# A minibinder against the sensor of an ECF-type sigma factor

A methionine flanked by arginines is the most distinctive residue of this site, offering a greasy patch on a largely basic, helical surface. The target is a sensor of an ECF-type sigma factor from Salinimicrobium, and the binder is a 63-residue helical miniprotein.

Target sequence: MKKLIFLFLLLLGSMTSQAQDRDEHREKIKALKTAHITEGLDLTTKEAEQFWPIYNEFQEKRRDLYRRERADIENLECMSEDEATGKLNEYVEIEKQDFLLKKQYYRDLRQIFSAKKIMQLKQLEDEFNRKLMREYRSRRENSQK

Starting binder: SKRELLRKFLRENGYLEDIINSFTDEFEKFDKEEKKRALKFLKDYSPDEPSDKTDELIKKILS

Predicted starting complex, target first:
């Protein structure tokens, strides 16, 4: 009885520790990306104050939209034609909303940046993502970073 | 294809499309041991909690 309770408590501690590590890693990655973009675009203080709210809101809305898209395509074989029609219509609606979200985002960015600077932003994002993937290639299992 | 398996893995673990494209391009250049290390970190640090199918996809990607 005591051994089972102790083992259960160890499992609980391990689960919460892993969720905390994932959250800390995400915050570290966000901070590194912020520094990369801020430095790469040579943002003034005024530009940074205008840019980051626009950027962060767009990223949040895209994440929410993609979670809707990802919901429940595993059950296709059990799906009726009516259910499949509904899923297809939802998929098309999500694509429409993604386009409108991007359109508004780039319109907002054009208020503070040239089109060339916006393309530089896209390049910096791609460069950061590729660098991050290469870090995962070489990172040892027992290393935090 | 192995590329489509990796993209499925990333989507199911909560990665966004622009990240998926960049990651997929780099991953294709890795050798098998590098792919194994990368997949472990992508799973461990995924934006969303890994799905039940994640380990199966990893095996298919590495096969």
């Amino acid at each position: 009885m005591k051994k089972l309770i102790f083992l259960f408590l160890l499992l609980l501690g391990s689960m919460t520790s892993q969720a905390q590590d994932r959250d800390e890693h995400r915050e570290k990655i966000k901070a590194l990306k912020t520094a990369h973009i801020t430095e790469g675009l040579d943002l003034t203080t005024k530009e940074a104050e205008q840019f980051w709210p626009i950027y962060n809101e767009f990223q949040e809305k895209r994440r929410d939209l993609y979670r809707r898209e990802r919901a429940d395509i595993e059950n296709l074989e059990c799906m009726s034609e009516d259910e499949a029609t509904g899923k297809l219509n939802e998929y098309v609606e999500i694509e429409k909303q993604d386009f409108l979200l991007k359109k508004q985002y780039y319109r907002d960015l054009r208020q503070i940046f040239s089109a060339k600077k916006i393309m530089q932003l896209k390049q910096l994002e791609d460069e950061f993502n590729r660098k991050l993937m290469r870090e995962y290639r070489s990172r040892r299992e027992n290393s935090q970073k | 294809s192995k590329r489509e398996l990796l993209r499925k893995f990333l989507r199911e673990n909560g990665y966004l499309e622009d990240i998926i494209n960049s990651f997929t391009d780099e991953f294709e250049k890795f050798d098998k041991e590098e792919k194994k290390r990368a997949l472990k970190f992508l799973k461990d640090y995924s934006p969303d909690e890994p799905s039940d199918k994640t380990d199966e996809l990893i095996k298919k990607i590495l096969s």

The binder's Phe23, Phe27, Phe30 and Leu42 gather around that methionine, target Met133, while its Asp18, Asp25, Glu26 and Asp48 pair with target arginines. All structures and outcomes here are in silico predictions, with binding judged by how a model scores the interface. Each mutant is made from, and compared with, the baseline, meaning the best design so far.

## 1. G14D and E26W

Together, G14D and E26W are predicted to be strongly deleterious. In the baseline, the binder's loop residue Gly14 grazes target Arg63 and Arg70, while Glu26, on helix 2, lies against target Arg130 and Met133 and forms salt bridges with Arg130 and Arg134. The mutant cannot be placed reliably, and either mutation could be responsible.

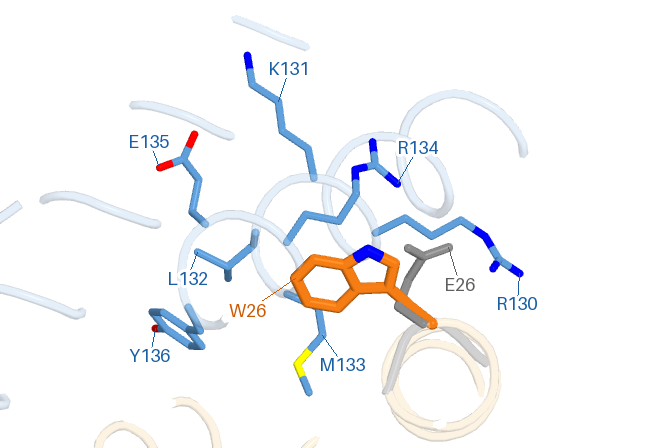
E26W overlaid on the earlier pose, with the old side chain gray, the new one orange and target residues Arg130 through Tyr136 blue. Only one of the repeated predictions is pictured each time, with dashes for its possible hydrogen bonds; only those that persist from model to model count as bonds in the text.

## 2. E26W

E26W alone is also predicted to bind far worse. Again no dependable pose emerges, so this mutation does the damage without G14D. The likely reason is that a bulky, neutral indole cannot replace the carboxylate that pairs with target Arg130 and Arg134.

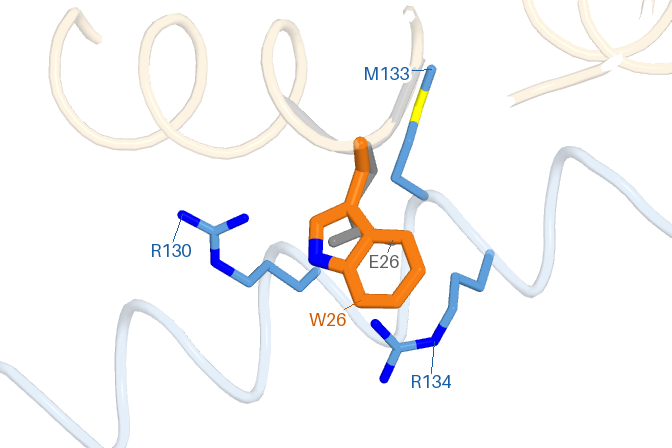
E26W laid onto the earlier pose, beside target Arg130, Met133 and Arg134.

## 3. F30M

The F30M mutant is inferior by the score. Phe30, in the loop after binder helix 2, rests on target Met133 and Arg137, whereas methionine keeps only Arg137. Binder Leu16 gains contact with target Arg62, but I suspect the ring's coverage of Met133 matters more.

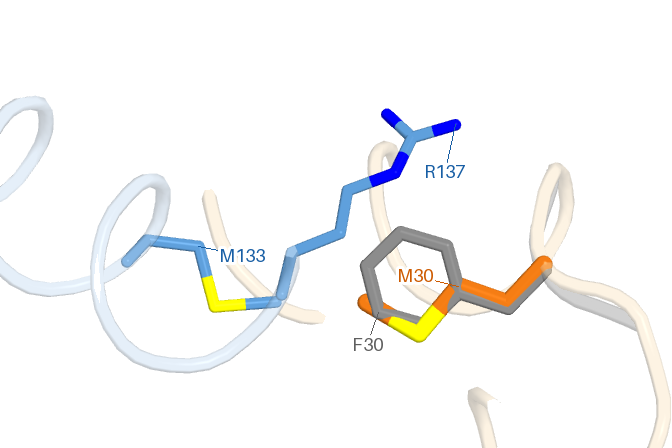
F30M with target Met133 and Arg137, the old binder superimposed on the new pose.

## 4. N13L

N13L is predicted to be beneficial and enters the baseline. On binder helix 1, both asparagine and leucine only brush target Arg70, so local contacts do not explain the gain. A salt bridge appears elsewhere, between binder Glu49 and target Arg22, and leucine's greater helix propensity may also help.

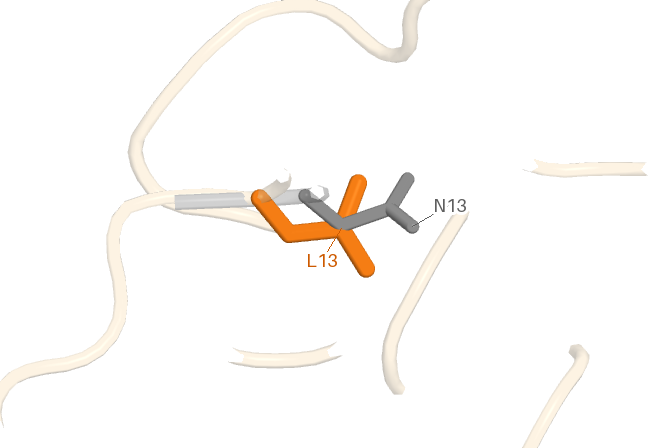
N13L on the binder, with no target residue near enough to be drawn.

## 5. E34N and D44S

Combining E34N with D44S makes predicted binding much worse. Both sit on binder helix 3, where Glu34 leans on target Arg137 and Asp44 makes a backbone hydrogen bond with target Arg22. The mutant has no trustworthy pose. Removing two acids opposite a basic surface plausibly weakens the attraction, though their shares cannot be separated.

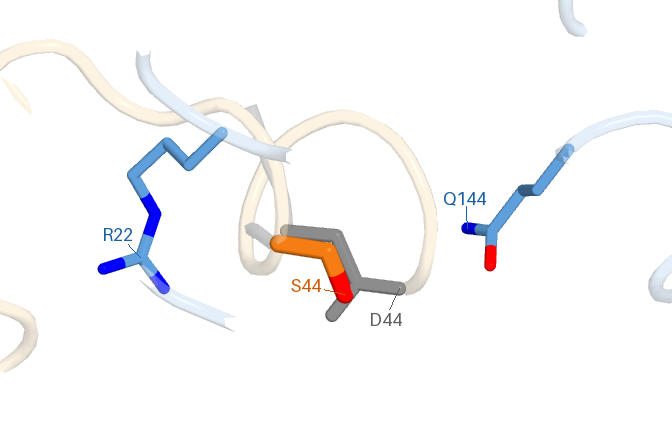
D44S placed on the earlier pose, with target Arg22 and Gln144.

## 6. S22D

By the score, S22D is far inferior. Ser22, on binder helix 2, hydrogen-bonds to target Asp126 and sits against Asn129. With aspartate the binder adopts a different pose, in which the new residue merely skims target Arg130. Replacing a hydroxyl with a carboxylate probably turns the bond to Asp126 into repulsion: even a basic surface has acidic spots.

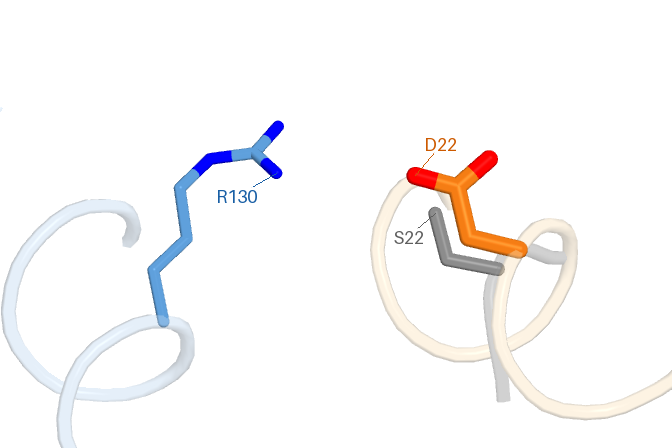
S22D and target Arg130, with the old binder laid onto the new pose.

## 7. L6F

The L6F mutant is predicted to bind better and becomes the baseline. Leu6, on binder helix 1, has no consistent target contact, while phenylalanine just reaches target Met133. A backbone hydrogen bond between binder Ser46 and target Arg26 is lost. The ring may extend the hydrophobic cluster or firm up the binder's core, but so light a contact is thin evidence.

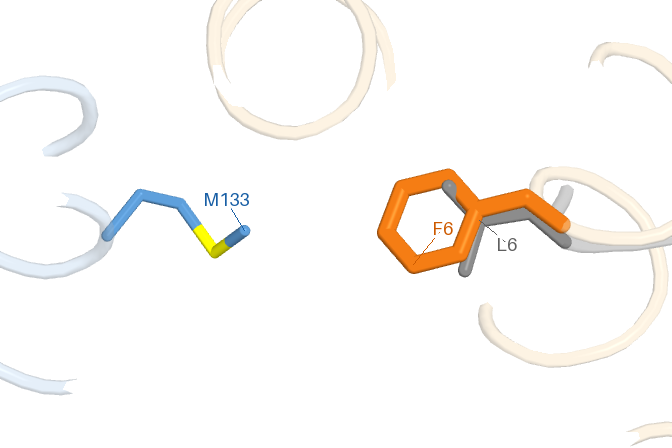
L6F next to target Met133.

## 8. E12R and I19E

The pair E12R and I19E is superior by the score, and both are carried forward. On binder helix 1, Glu12 grazes target Arg70, and Arg12 grazes Glu74 as well. On helix 2, Ile19 packs against target Asn129, whereas Glu19 only brushes Asn129 and Arg63.

Each new charge thus lies near an opposite one, which may help, though neither mutation is tested alone. Elsewhere, binder Tyr45 and Pro47 gain contacts with target Arg26, and binder Asp44 loses its backbone bond to target Arg22.

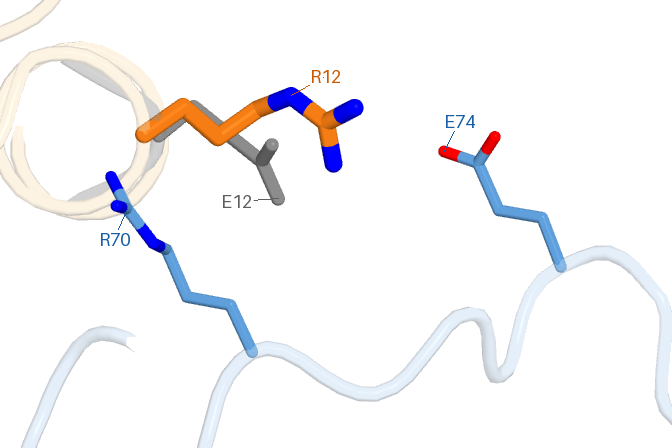
E12R with target Arg70 and Glu74.

## 9. L16F

L16F is predicted to be neutral, so leucine stays. Either side chain in this binder loop nestles against target Arg62, Arg63 and Tyr66. The ring seems to add little to what leucine already covers, even with new packing between binder Asp48 and target Arg70.

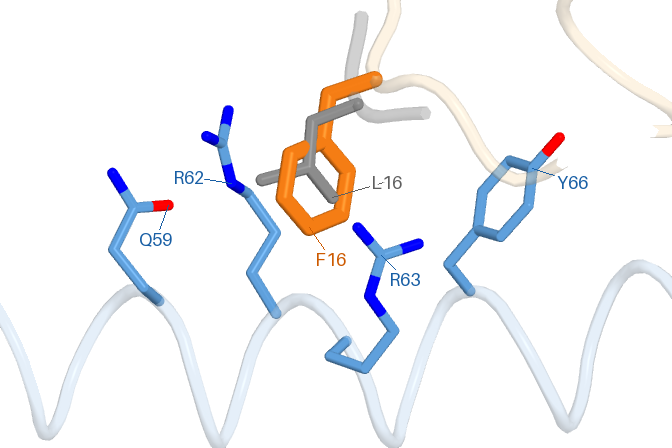
L16F among target Gln59, Arg62, Arg63 and Tyr66.

## 10. L13N and P47E

Pairing the reversion L13N with P47E is predicted to be severely deleterious. Binder Leu13 has no steady target contact here, but the loop residue Pro47 packs against target Arg26 and Arg63 and makes a backbone hydrogen bond with Arg22. No reliable pose remains. Earlier designs dock with Asn13, so I suspect the loss of proline's packing and rigidity, although this pair does not isolate it.

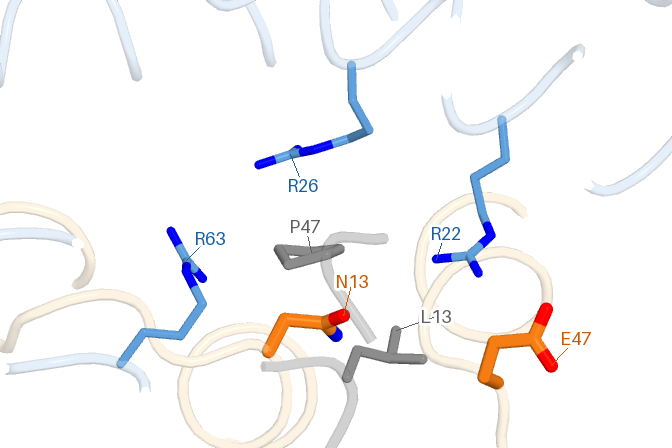
P47E and L13N overlaid on the earlier pose, with target Arg22, Arg26 and Arg63.

## 11. K8F and E19K

With K8F and E19K, the design is predicted to bind much worse. The first removes the salt bridge from Lys8, on binder helix 1, to target Glu74. The second puts a positive charge where binder Glu19 lies near target Arg63 and Asn129. Both could spoil the charge match, but without a credible pose that remains an inference.

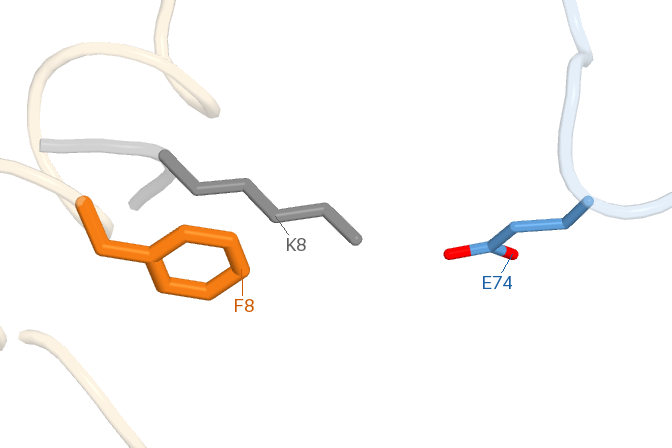
K8F laid onto the earlier pose, beside target Glu74.

## 12. R12W and E26W

The double mutant R12W and E26W is inferior by the score. Where binder Arg12 only skims the target, Trp12 packs against Arg70 and forms a backbone hydrogen bond with it. Binder Trp26 still rests on target Arg130 and Met133, but both salt bridges are gone, and binder Asp25 also lets go of Arg130. The added contacts, including binder Glu17 with target Tyr66, apparently do not repay the lost ion pairs.

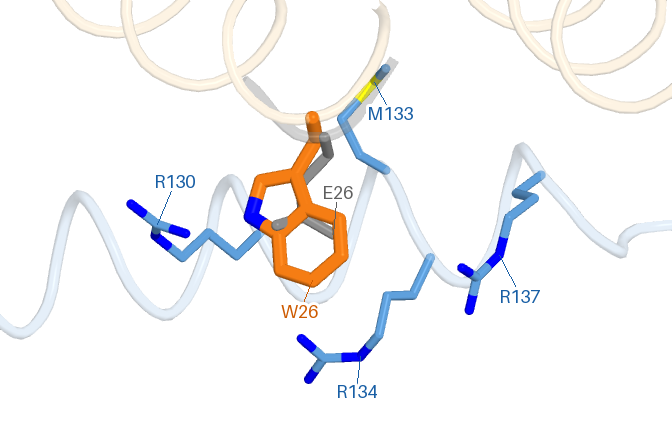
E26W against target Arg130, Met133, Arg134 and Arg137.

## 13. E17D

E17D leaves predicted binding about the same and is not kept. Glu17, on binder helix 2, lightly touches target Tyr66 and Lys102, while the shorter aspartate settles against Tyr66. The charge is conserved, and side-chain length seems unimportant here.

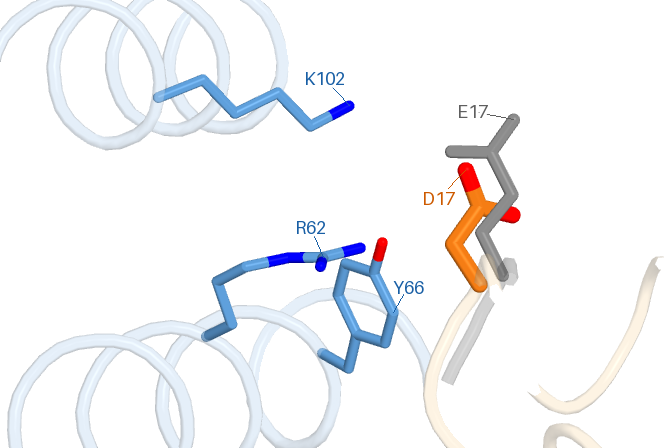
E17D near target Arg62, Tyr66 and Lys102.

## 14. F30Y

The score puts F30Y level with the baseline, which stands. Tyrosine preserves this binder loop's packing on target Met133 and Arg137 and adds hydrogen bonds to the backbone of Met133 and Arg134. Set beside F30M, this suggests that the aromatic ring is what counts. The new bonds may only repay the cost of desolvating the hydroxyl.

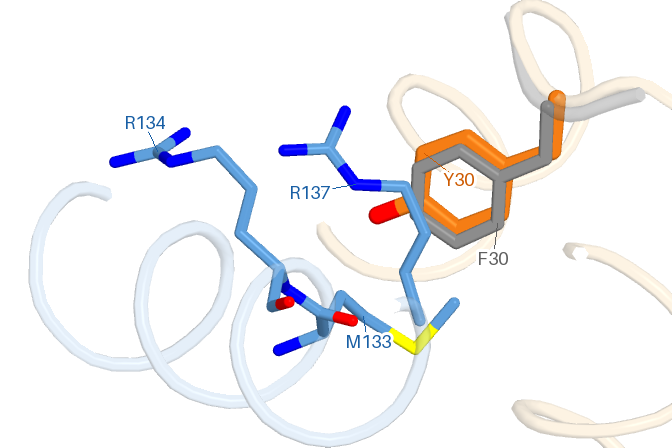
F30Y with target Met133, Arg134 and Arg137.

## 15. K53R

The prediction for K53R is neutral, and lysine remains. On binder helix 4, Lys53 scarcely reaches target Asp72, whereas arginine forms a salt bridge with it. An ion pair at the rim, probably competing with water, may be worth little.

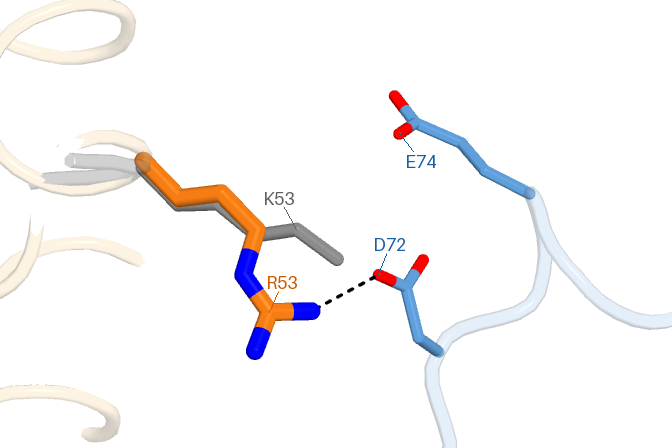
K53R beside target Asp72 and Glu74.

## 16. E34D and D48Q

E34D with D48Q is predicted to bind about as well as the baseline, and neither is retained. Binder Asp34 keeps glutamate's packing on target Arg137. The binder's loop residue Asp48 has salt bridges with target Arg67 and Arg70, which glutamine trades for glancing contacts with Arg22, Tyr66 and Arg67. Binder Leu16 also loses target Tyr66, but a new bridge from binder Glu19 to target Arg63 may compensate.

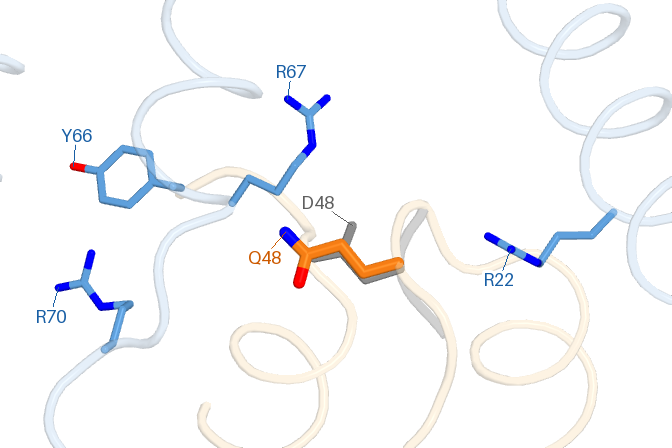
D48Q with target Arg22, Tyr66, Arg67 and Arg70.

## 17. R11M and L16Y

R11M plus L16Y is markedly inferior by the score. In the baseline, Arg11 on binder helix 1 makes a backbone hydrogen bond with target Arg70, and binder Leu16 fits against target Arg62, Arg63 and Tyr66. The mutant yields no convincing pose. Since phenylalanine is tolerated at position 16, the trouble could be the added hydroxyl, the loss of arginine, or both.

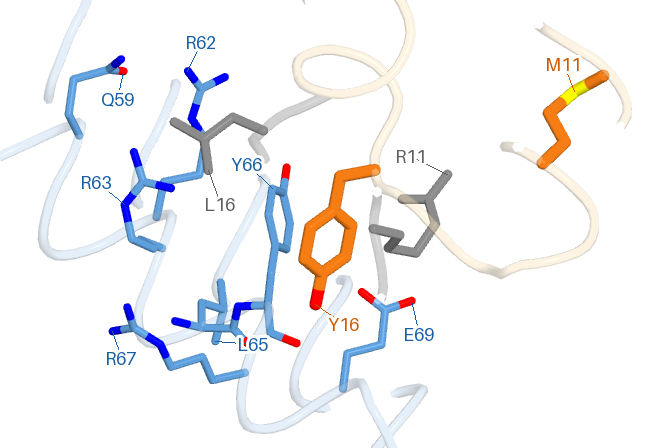
L16Y and R11M placed on the earlier pose, near target residues including Arg62, Arg63, Tyr66 and Arg67.

## 18. Y45F

Y45F is predicted to be neutral, leaving the baseline unchanged. Tyr45, on binder helix 3, lies against target His25 and Tyr136 and has a backbone hydrogen bond with Arg26. Phenylalanine lacks that bond but keeps the packing and adds target Arg139, so the hydroxyl looks dispensable.

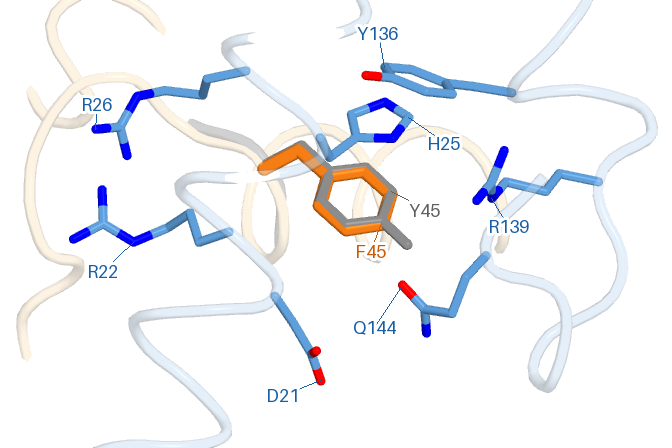
Y45F among target residues including His25, Arg26, Tyr136 and Arg139.

## The best design and what the target wants

The best design is mutant 8, carrying L6F, E12R, N13L and I19E. It is predicted to bind far better than the starting design, and its interface is modelled with confidence.

Final binder: SKRELFRKFLRRLGYLEDEINSFTDEFEKFDKEEKKRALKFLKDYSPDEPSDKTDELIKKILS

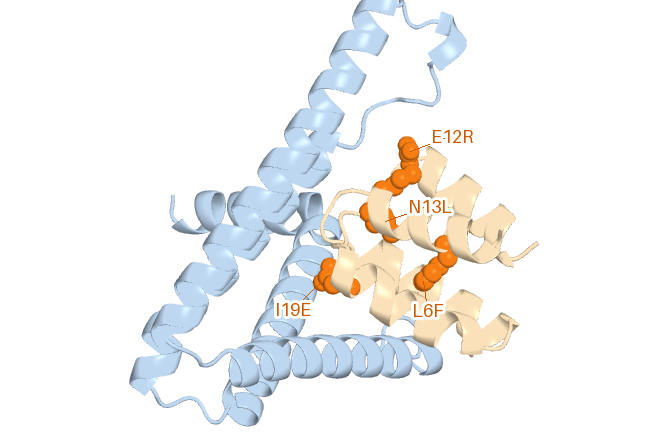
The whole final complex, with the target pale blue, the binder pale orange and the side chains that differ from the start as orange spheres.

The predictions favor a hydrophobic center on target Met133 and Tyr136, supplied by binder Phe23, Phe27, Phe30, Phe41, Leu42 and Tyr45. Either phenylalanine or tyrosine serves at positions 30 and 45. A second patch, around target Arg62, Arg63 and Tyr66, accepts leucine or phenylalanine at binder position 16. The binder's Phe6 and Leu13 are favored despite little direct contact, as is the pairing of Arg12 with Glu19.

Around that center, the predictions favor acids facing the target's arginines, most clearly binder Glu26 against Arg130 and Arg134, along with a small hydrogen-bond donor, binder Ser22, opposite target Asp126. Extra polar bonds at binder positions 30 and 53 bring no computed gain.

On the binder, they argue against tryptophan at 26, aspartate at 22 and methionine at 30. They also disfavor neutralizing Glu34 and Asp44 together, and suggest caution in replacing Lys8, Arg11 or Pro47, or introducing Tyr16 or Lys19, although that evidence comes only from double mutants.